A helical surface that mixes charged, polar and oily side chains poses a chemical problem: a binder must cover the oily parts without stripping water from charges it cannot pair. Here such a surface belonged to a DUF1987 domain-containing protein from a Bacteroidota bacterium, and the binder was a nanobody.

Target sequence: MNPLSIKGTEDMPEVIMDKENGIFKVSGNSFSDDPISTFKPIFDWVDEYIKAPNSETVLEIKMNYMNTASSKQITELLMRFKKAEAASNVLVKWHYDKMDDDMKFDGETLKAVVQMNFDLLEY

Starting nanobody: QVQLVESGGGLVQSGDSLRLSCTASGRTEDILKMGWYRQAPGKRRELVADIFWSGWTIYADSVKGRFTISRDNTKDTVYLQMNSLKPEDTAVYYCNALDIGRLVQYWGKGTQVTVSS

The two are predicted to dock like this:
Amino acid sequence: MNPLSIKGTEDMPEVIMDKENGIFKVSGNSFSDDPISTFKPIFDWVDEYIKAPNSETVLEIKMNYMNTASSKQITELLMRFKKAEAASNVLVKWHYDKMDDDMKFDGETLKAVVQMNFDLLEY
Amino acid sequence: QVQLVESGGGLVQSGDSLRLSCTASGRTEDILKMGWYRQAPGKRRELVADIFWSGWTIYADSVKGRFTISRDNTKDTVYLQMNSLKPEDTAVYYCNALDIGRLVQYWGKGTQVTVSS
């Protein structure tokens, strides 16, 4: 399964999805006026991955900023990975800057919503 | 606030079809998903189907291939087409919406579906 690599911009997150090396990372900024198109290639990759996932899947989320539309897409991303729980130990690692109370609260909110193994990690 | 209004429940015979609808009104911009849950007497409320803002859908295993969730162009109304109904589908069906901006679920008051043999 080929890796997915998307270079981040001020408006678009960096994304690394690599089954062979066990890397599942979304980071940077997400500030999209067309979030469905922005996330579609990521969702397509994840939908293929969950058909035969690794025994362990650690998804790392490290966002500097995301708007409400991006929050919807990040939440859906987590819920798509949740479908892998039938065949994989799935863990979400939500990284937040110690000075970013909003990102911490977003992580706590998402943890309550998705009902997945979910670690909140300060940096 | 968001209000959910269901319609389309009723009494049908086994093998029949029924279509439920649910319309959301109010501040709907933060809704991630809308869907249907059902509760039979003495049982827990269970997911039937969800449709996400993106168009992604999830179904309970017990209804896959028989039920279809869809929505209108405005995304404020969702439909549940229920085909090949069985007596075990008898339940109160509740519309649900998840607002991720407030971390709140909204519920309709429910509509009864009864499937006689």

All structures and outcomes here were computed, not measured. Numbering is sequential along each chain and follows no antibody scheme.

In the starting model, the nanobody's CDR1 loop met target Lys72, Thr75 and Met79. CDR2 stretched from target Pro35 and Lys72 across Glu76 to Lys83, while CDR3 reached target Thr109 and Val113. Each candidate was made by replacement within the current lead, the best nanobody so far.

The first candidate carried glycine in place of Leu98, in CDR3. All told, it was predicted to bind far more weakly. The leucine had only grazed target Val113, yet without it the nanobody could not be placed reliably. Glycine makes a backbone more flexible, so the leucine may have supported the loop's shape.

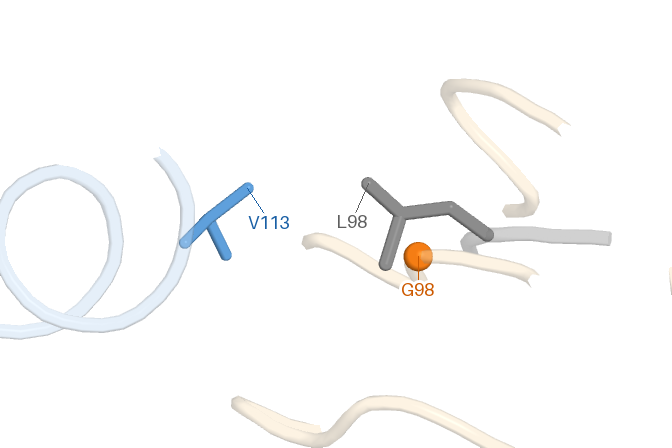
Glycine in place of Leu98 near target Val113, with the old side chain gray, the new residue orange and target residues blue. Dashes in these pictures mark polar contacts in a single prediction; the description keeps to bonds found in a majority of the models.

The candidate with glutamate in place of Trp53, modelled in complex with the target, was seemingly a stronger binder. This CDR2 tryptophan had rested against target Pro35 and Lys72, whereas glutamate formed a salt bridge with the lysine. Pairing that positive charge was probably worth more than covering it with a ring. This candidate became the current lead.

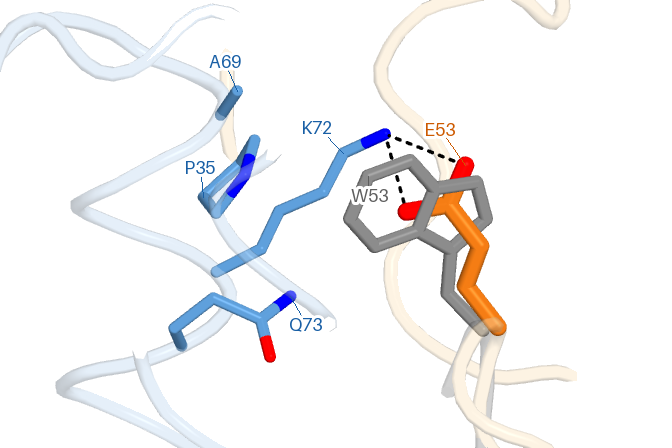
Glutamate in place of Trp53, with target Pro35, Ala69, Lys72 and Gln73.

For this binder, aspartate in place of Glu29 was predicted to be binding-neutral. Both acids made a backbone hydrogen bond from CDR1 to target Lys72, so shortening the side chain preserved the contact and the charge. The replacement was not kept.

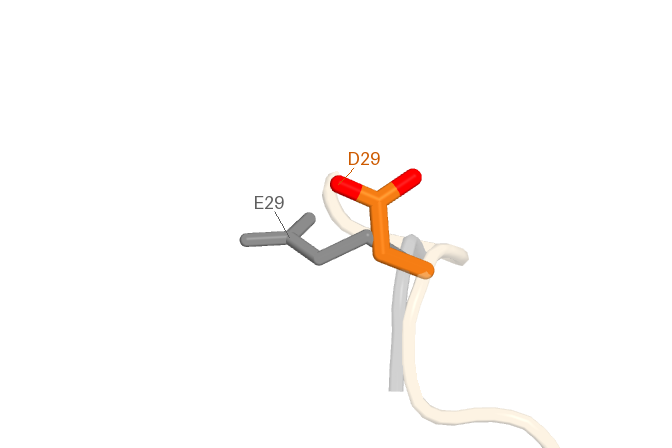
Aspartate in place of Glu29, with no target residue close enough to be drawn.

Next came arginine in place of Gly101, in CDR3. All told, predicted binding was about the same. Like glycine, arginine only brushed target Thr68. Binder Ile100 gained contact with target Thr75, and binder Leu103 with target Ala112, but the extra packing brought no evident advantage, and the current lead stood.

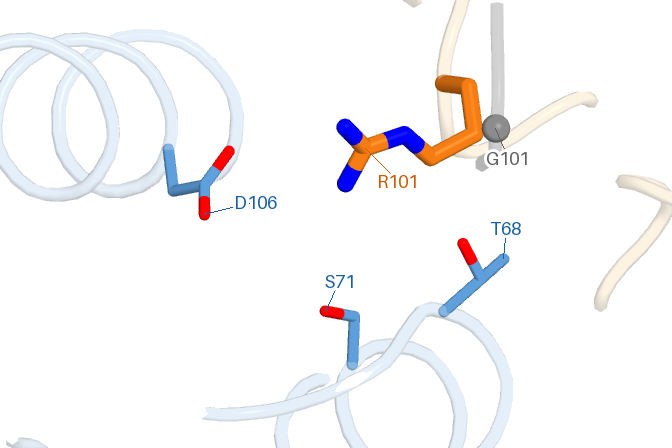
Arginine in place of Gly101, with target Thr68, Ser71 and Asp106.

With glutamate in place of Leu98, the modelled nanobody was seemingly a weaker binder. Leucine's light touch on target Val113 gave way to no consistent contact. A carboxylate is costly to remove from water and probably suited this nonpolar neighbourhood poorly, so leucine stayed.

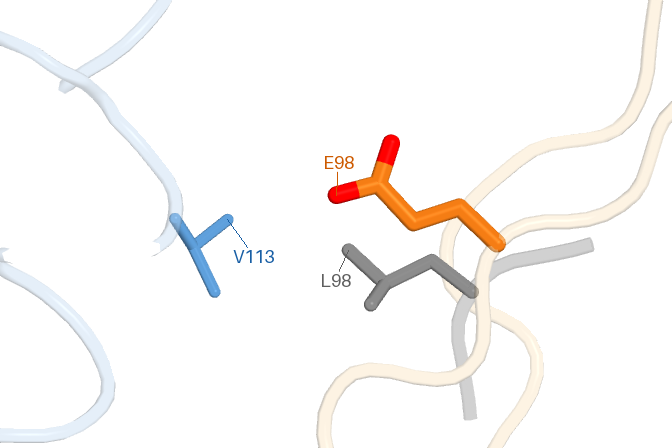
Glutamate in place of Leu98, beside target Val113.

Alanine in place of Leu103 was predicted to help binding. The CDR3 leucine had leaned on target Thr109, while alanine only skimmed that residue and target Val113. Meanwhile, binder Leu32 gained packing against target Met79. Trimming one loop may have let another settle closer. The current lead now carried Glu53 and Ala103.

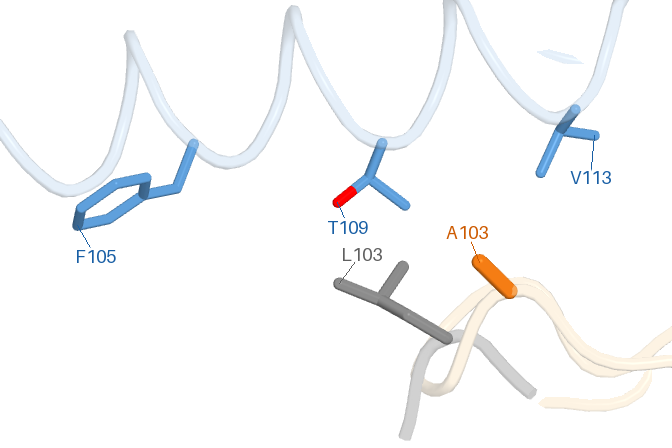
Alanine in place of Leu103, with target Phe105, Thr109 and Val113.

Another CDR3 candidate had threonine in place of Ile100. All told, it was expected to bind more weakly and was set aside. Isoleucine had lain against target Ser71 and Lys72, but the smaller, more polar threonine met target Thr75 instead. Packing was also lost between binder Leu32 and target Met79, and between binder Glu53 and target Lys72, suggesting a looser fit across the loops.

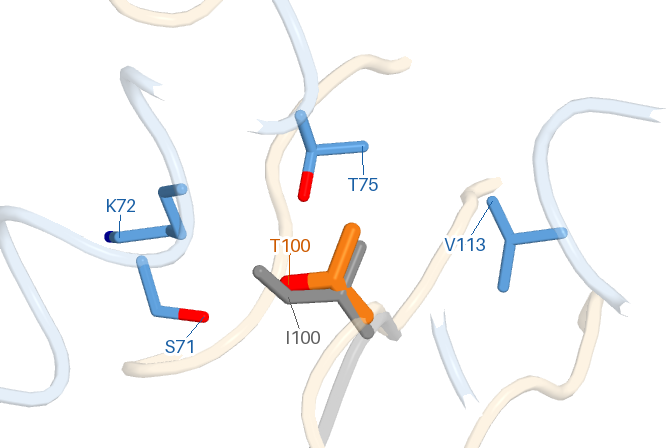
Threonine in place of Ile100, with target Ser71, Lys72, Thr75 and Val113.

Aspartate in place of Glu29, now modelled alongside binder Ala103, seemingly made no difference to binding. The backbone hydrogen bond to target Lys72 persisted. Binder Leu32 slipped away from target Met79 at no apparent cost, a reason not to lean heavily on that contact as an explanation. The current lead was unchanged.

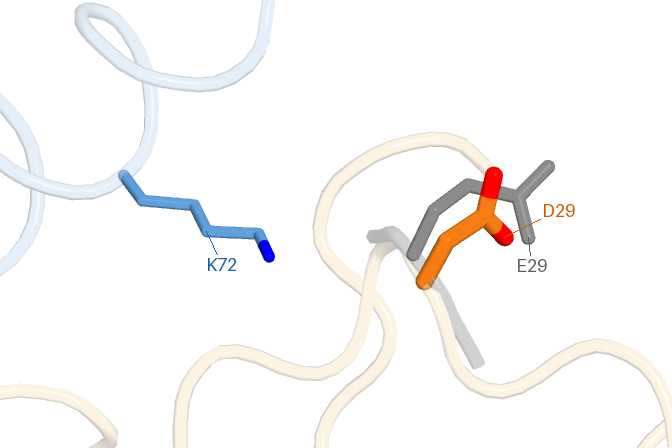
Aspartate in place of Glu29, beside target Lys72.

For this nanobody, threonine in place of Ile31 was predicted to hinder binding. Either CDR1 residue made only glancing contact with target Lys72, so the contacts did not explain the decline. Isoleucine was retained.

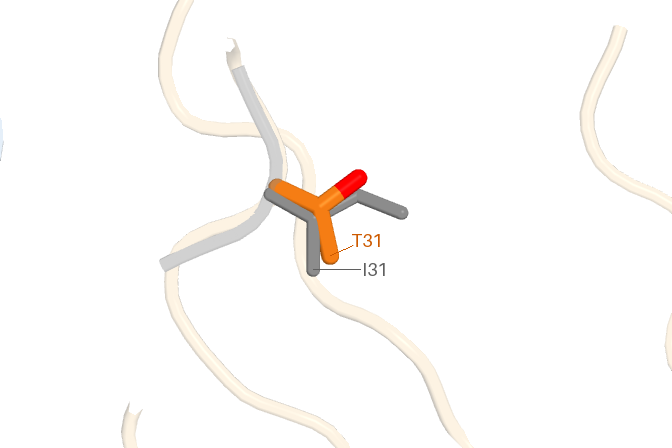
Threonine in place of Ile31, with no target residue near enough to be drawn.

In CDR2, a candidate carried glutamine in place of Phe52. All told, its predicted binding was far weaker, and it was dropped. The ring had covered target Glu76 and Met79, but glutamine yielded no dependable model of the complex. Methionine associates well with aromatic faces, which a flexible, polar amide presumably could not imitate.

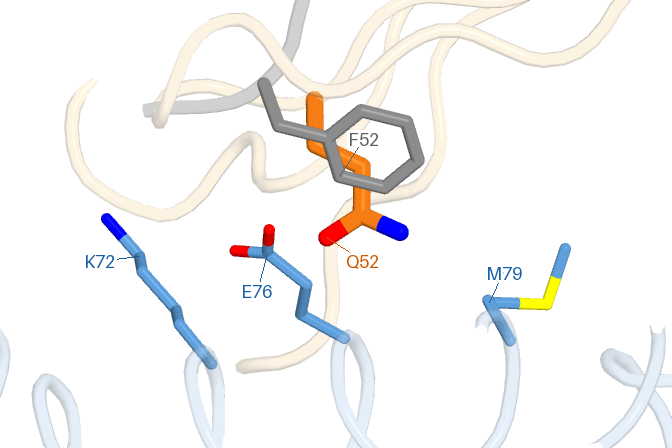
Glutamine in place of Phe52, with target Lys72, Glu76 and Met79.

The candidate with phenylalanine in place of Ile100, modelled against the target, was seemingly a far weaker binder. The ring kept isoleucine's contacts with target Ser71 and Lys72 and added target Thr75 and Leu110, while binder Leu32 lost its packing against target Met79. Touching more residues need not mean fitting better, and the rigid ring may have crowded the interface. Isoleucine stayed.

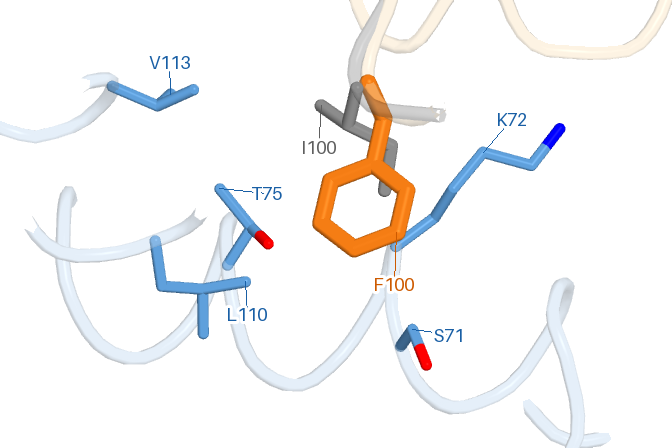
Phenylalanine in place of Ile100, with target Ser71, Lys72, Thr75, Leu110 and Val113.

One candidate combined aspartate in place of Glu29, tryptophan in place of Asp30 and valine in place of Leu32. Together, these CDR1 replacements were predicted to help binding. Binder Asp29 kept the backbone hydrogen bond to target Lys72. Where binder Asp30 had scarcely reached target Thr68 and Lys72, tryptophan settled onto the threonine. Valine retained leucine's contacts with target Lys72 and Thr75, but not Met79.

Elsewhere, binder Ile100 gained contact with target Thr75, and binder Glu53 lost its packing against target Lys72 while keeping the salt bridge. The broad tryptophan ring may have buried useful surface, but the gain could not be assigned to any single replacement. All three passed into the current lead.

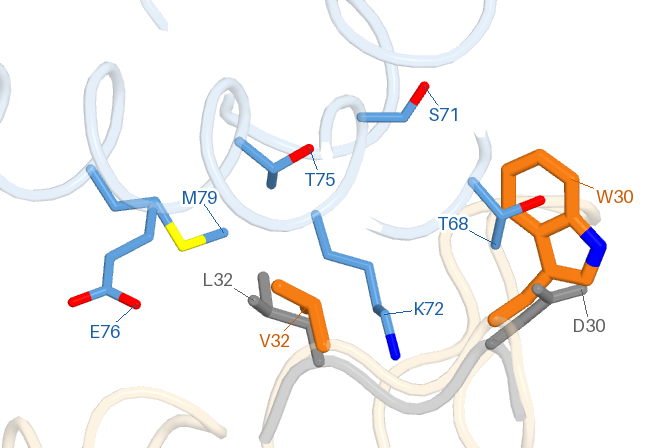
Valine in place of Leu32 and tryptophan in place of Asp30, with target residues including Thr68, Lys72, Thr75 and Met79.

The next candidate had phenylalanine in place of Leu98. All told, it was computed to bind far more weakly and was discarded. Leucine by now sat against target Val113, whereas the ring left the binding arrangement uncertain. Since glycine and glutamate had also fared poorly, this position apparently depended on leucine's shape as well as its oiliness.

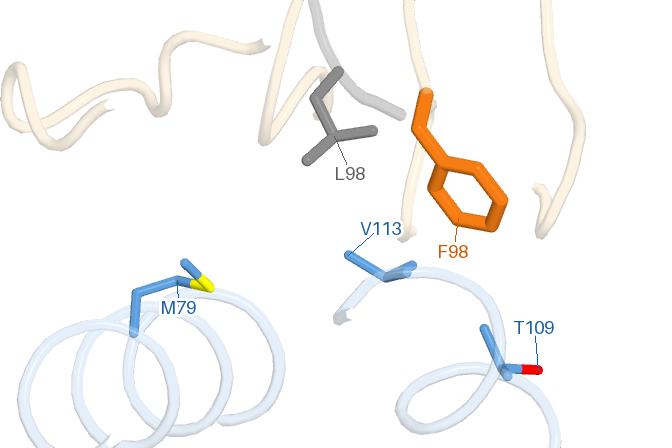
Phenylalanine in place of Leu98, with target Met79, Thr109 and Val113.

With asparagine in place of Phe52, the modelled candidate was seemingly a far weaker binder. Phenylalanine had lain across target Glu76 and Met79, and without it no convincing complex emerged. As with glutamine, a polar amide appeared unable to stand in for the ring, which was retained.

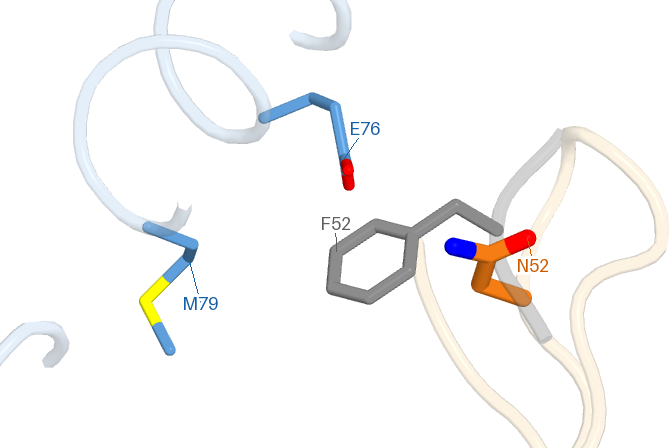
Asparagine in place of Phe52, with target Glu76 and Met79.

Serine in place of Asp29, phenylalanine in place of Val32 and tyrosine in place of Leu98 were together predicted to hinder binding severely. The original residues had engaged target Lys72, Thr75 and Val113, but this candidate could not be positioned with confidence and was not kept. A ring at binder position 98 was a plausible cause, given the earlier phenylalanine result, though the other replacements could have contributed.

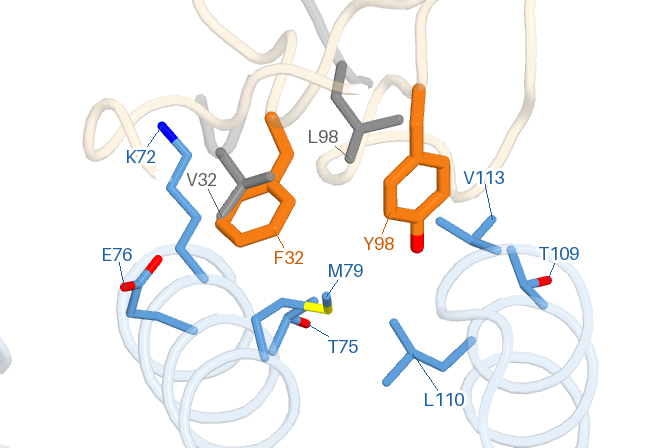
Phenylalanine in place of Val32 and tyrosine in place of Leu98, with target residues including Lys72, Thr75, Met79 and Val113.

A further candidate carried tyrosine in place of Trp30. All told, it was predicted to bind about as well. Both rings rested on target Thr68, suggesting that either offered enough surface there. The current lead kept tryptophan.

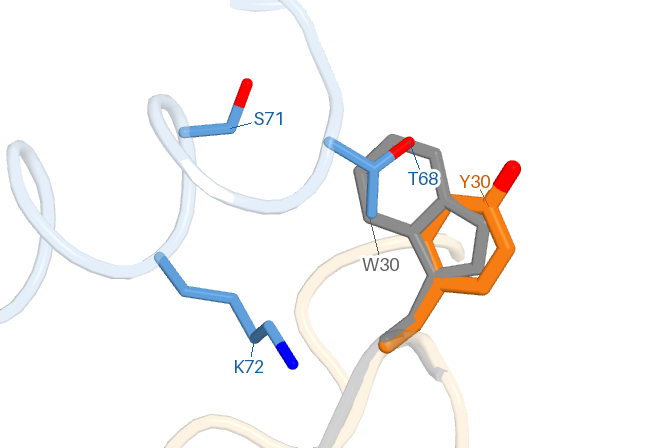
Tyrosine in place of Trp30, with target Thr68, Ser71 and Lys72.

The candidate with isoleucine in place of Val32, modelled in the complex, was seemingly no different as a binder. Isoleucine preserved the contacts with target Lys72 and Thr75 and also reached target Glu76. Its extra carbon apparently fitted without adding much, and valine stayed.

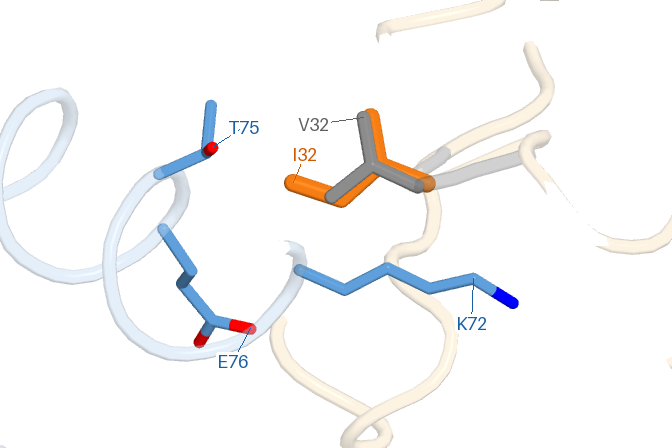
Isoleucine in place of Val32, with target Lys72, Thr75 and Glu76.

The best design overall carried Asp29, Trp30, Val32, Glu53 and Ala103. Its interface was modelled with confidence, and it was predicted to bind far more strongly than the starting nanobody.

Final nanobody: QVQLVESGGGLVQSGDSLRLSCTASGRTDWIVKMGWYRQAPGKRRELVADIFESGWTIYADSVKGRFTISRDNTKDTVYLQMNSLKPEDTAVYYCNALDIGRAVQYWGKGTQVTVSS

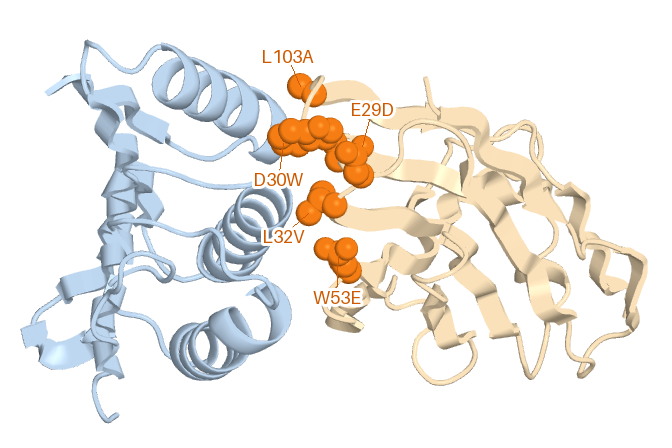
The final complex, with the target pale blue, the nanobody pale orange and side chains that differ from the start as orange spheres.

Against this target, the predictions favored a paired charge surrounded by closely fitted packing. Target Lys72 was central, forming a salt bridge with binder Glu53 and a backbone hydrogen bond with either acid at binder position 29. Branched, nonpolar side chains at binder positions 32 and 100 covered that lysine and target Thr75. The models also favored binder Phe52 over target Glu76 and Met79, and binder Leu98 against target Val113, while tryptophan or tyrosine at binder position 30 suited target Thr68. Binder Ser54 hydrogen-bonded to target Glu76, and binder Trp56 spanned target Glu76, Met79, Arg80 and Lys83, although neither was varied.

Within the binder, the predictions disfavored polar amides at 52, threonine at 31 or 100, glycine or glutamate at 98, and aromatic bulk at 98 or 100. At 103 they preferred alanine to leucine, so a side chain's fit appeared to matter more than how much of the target it touched.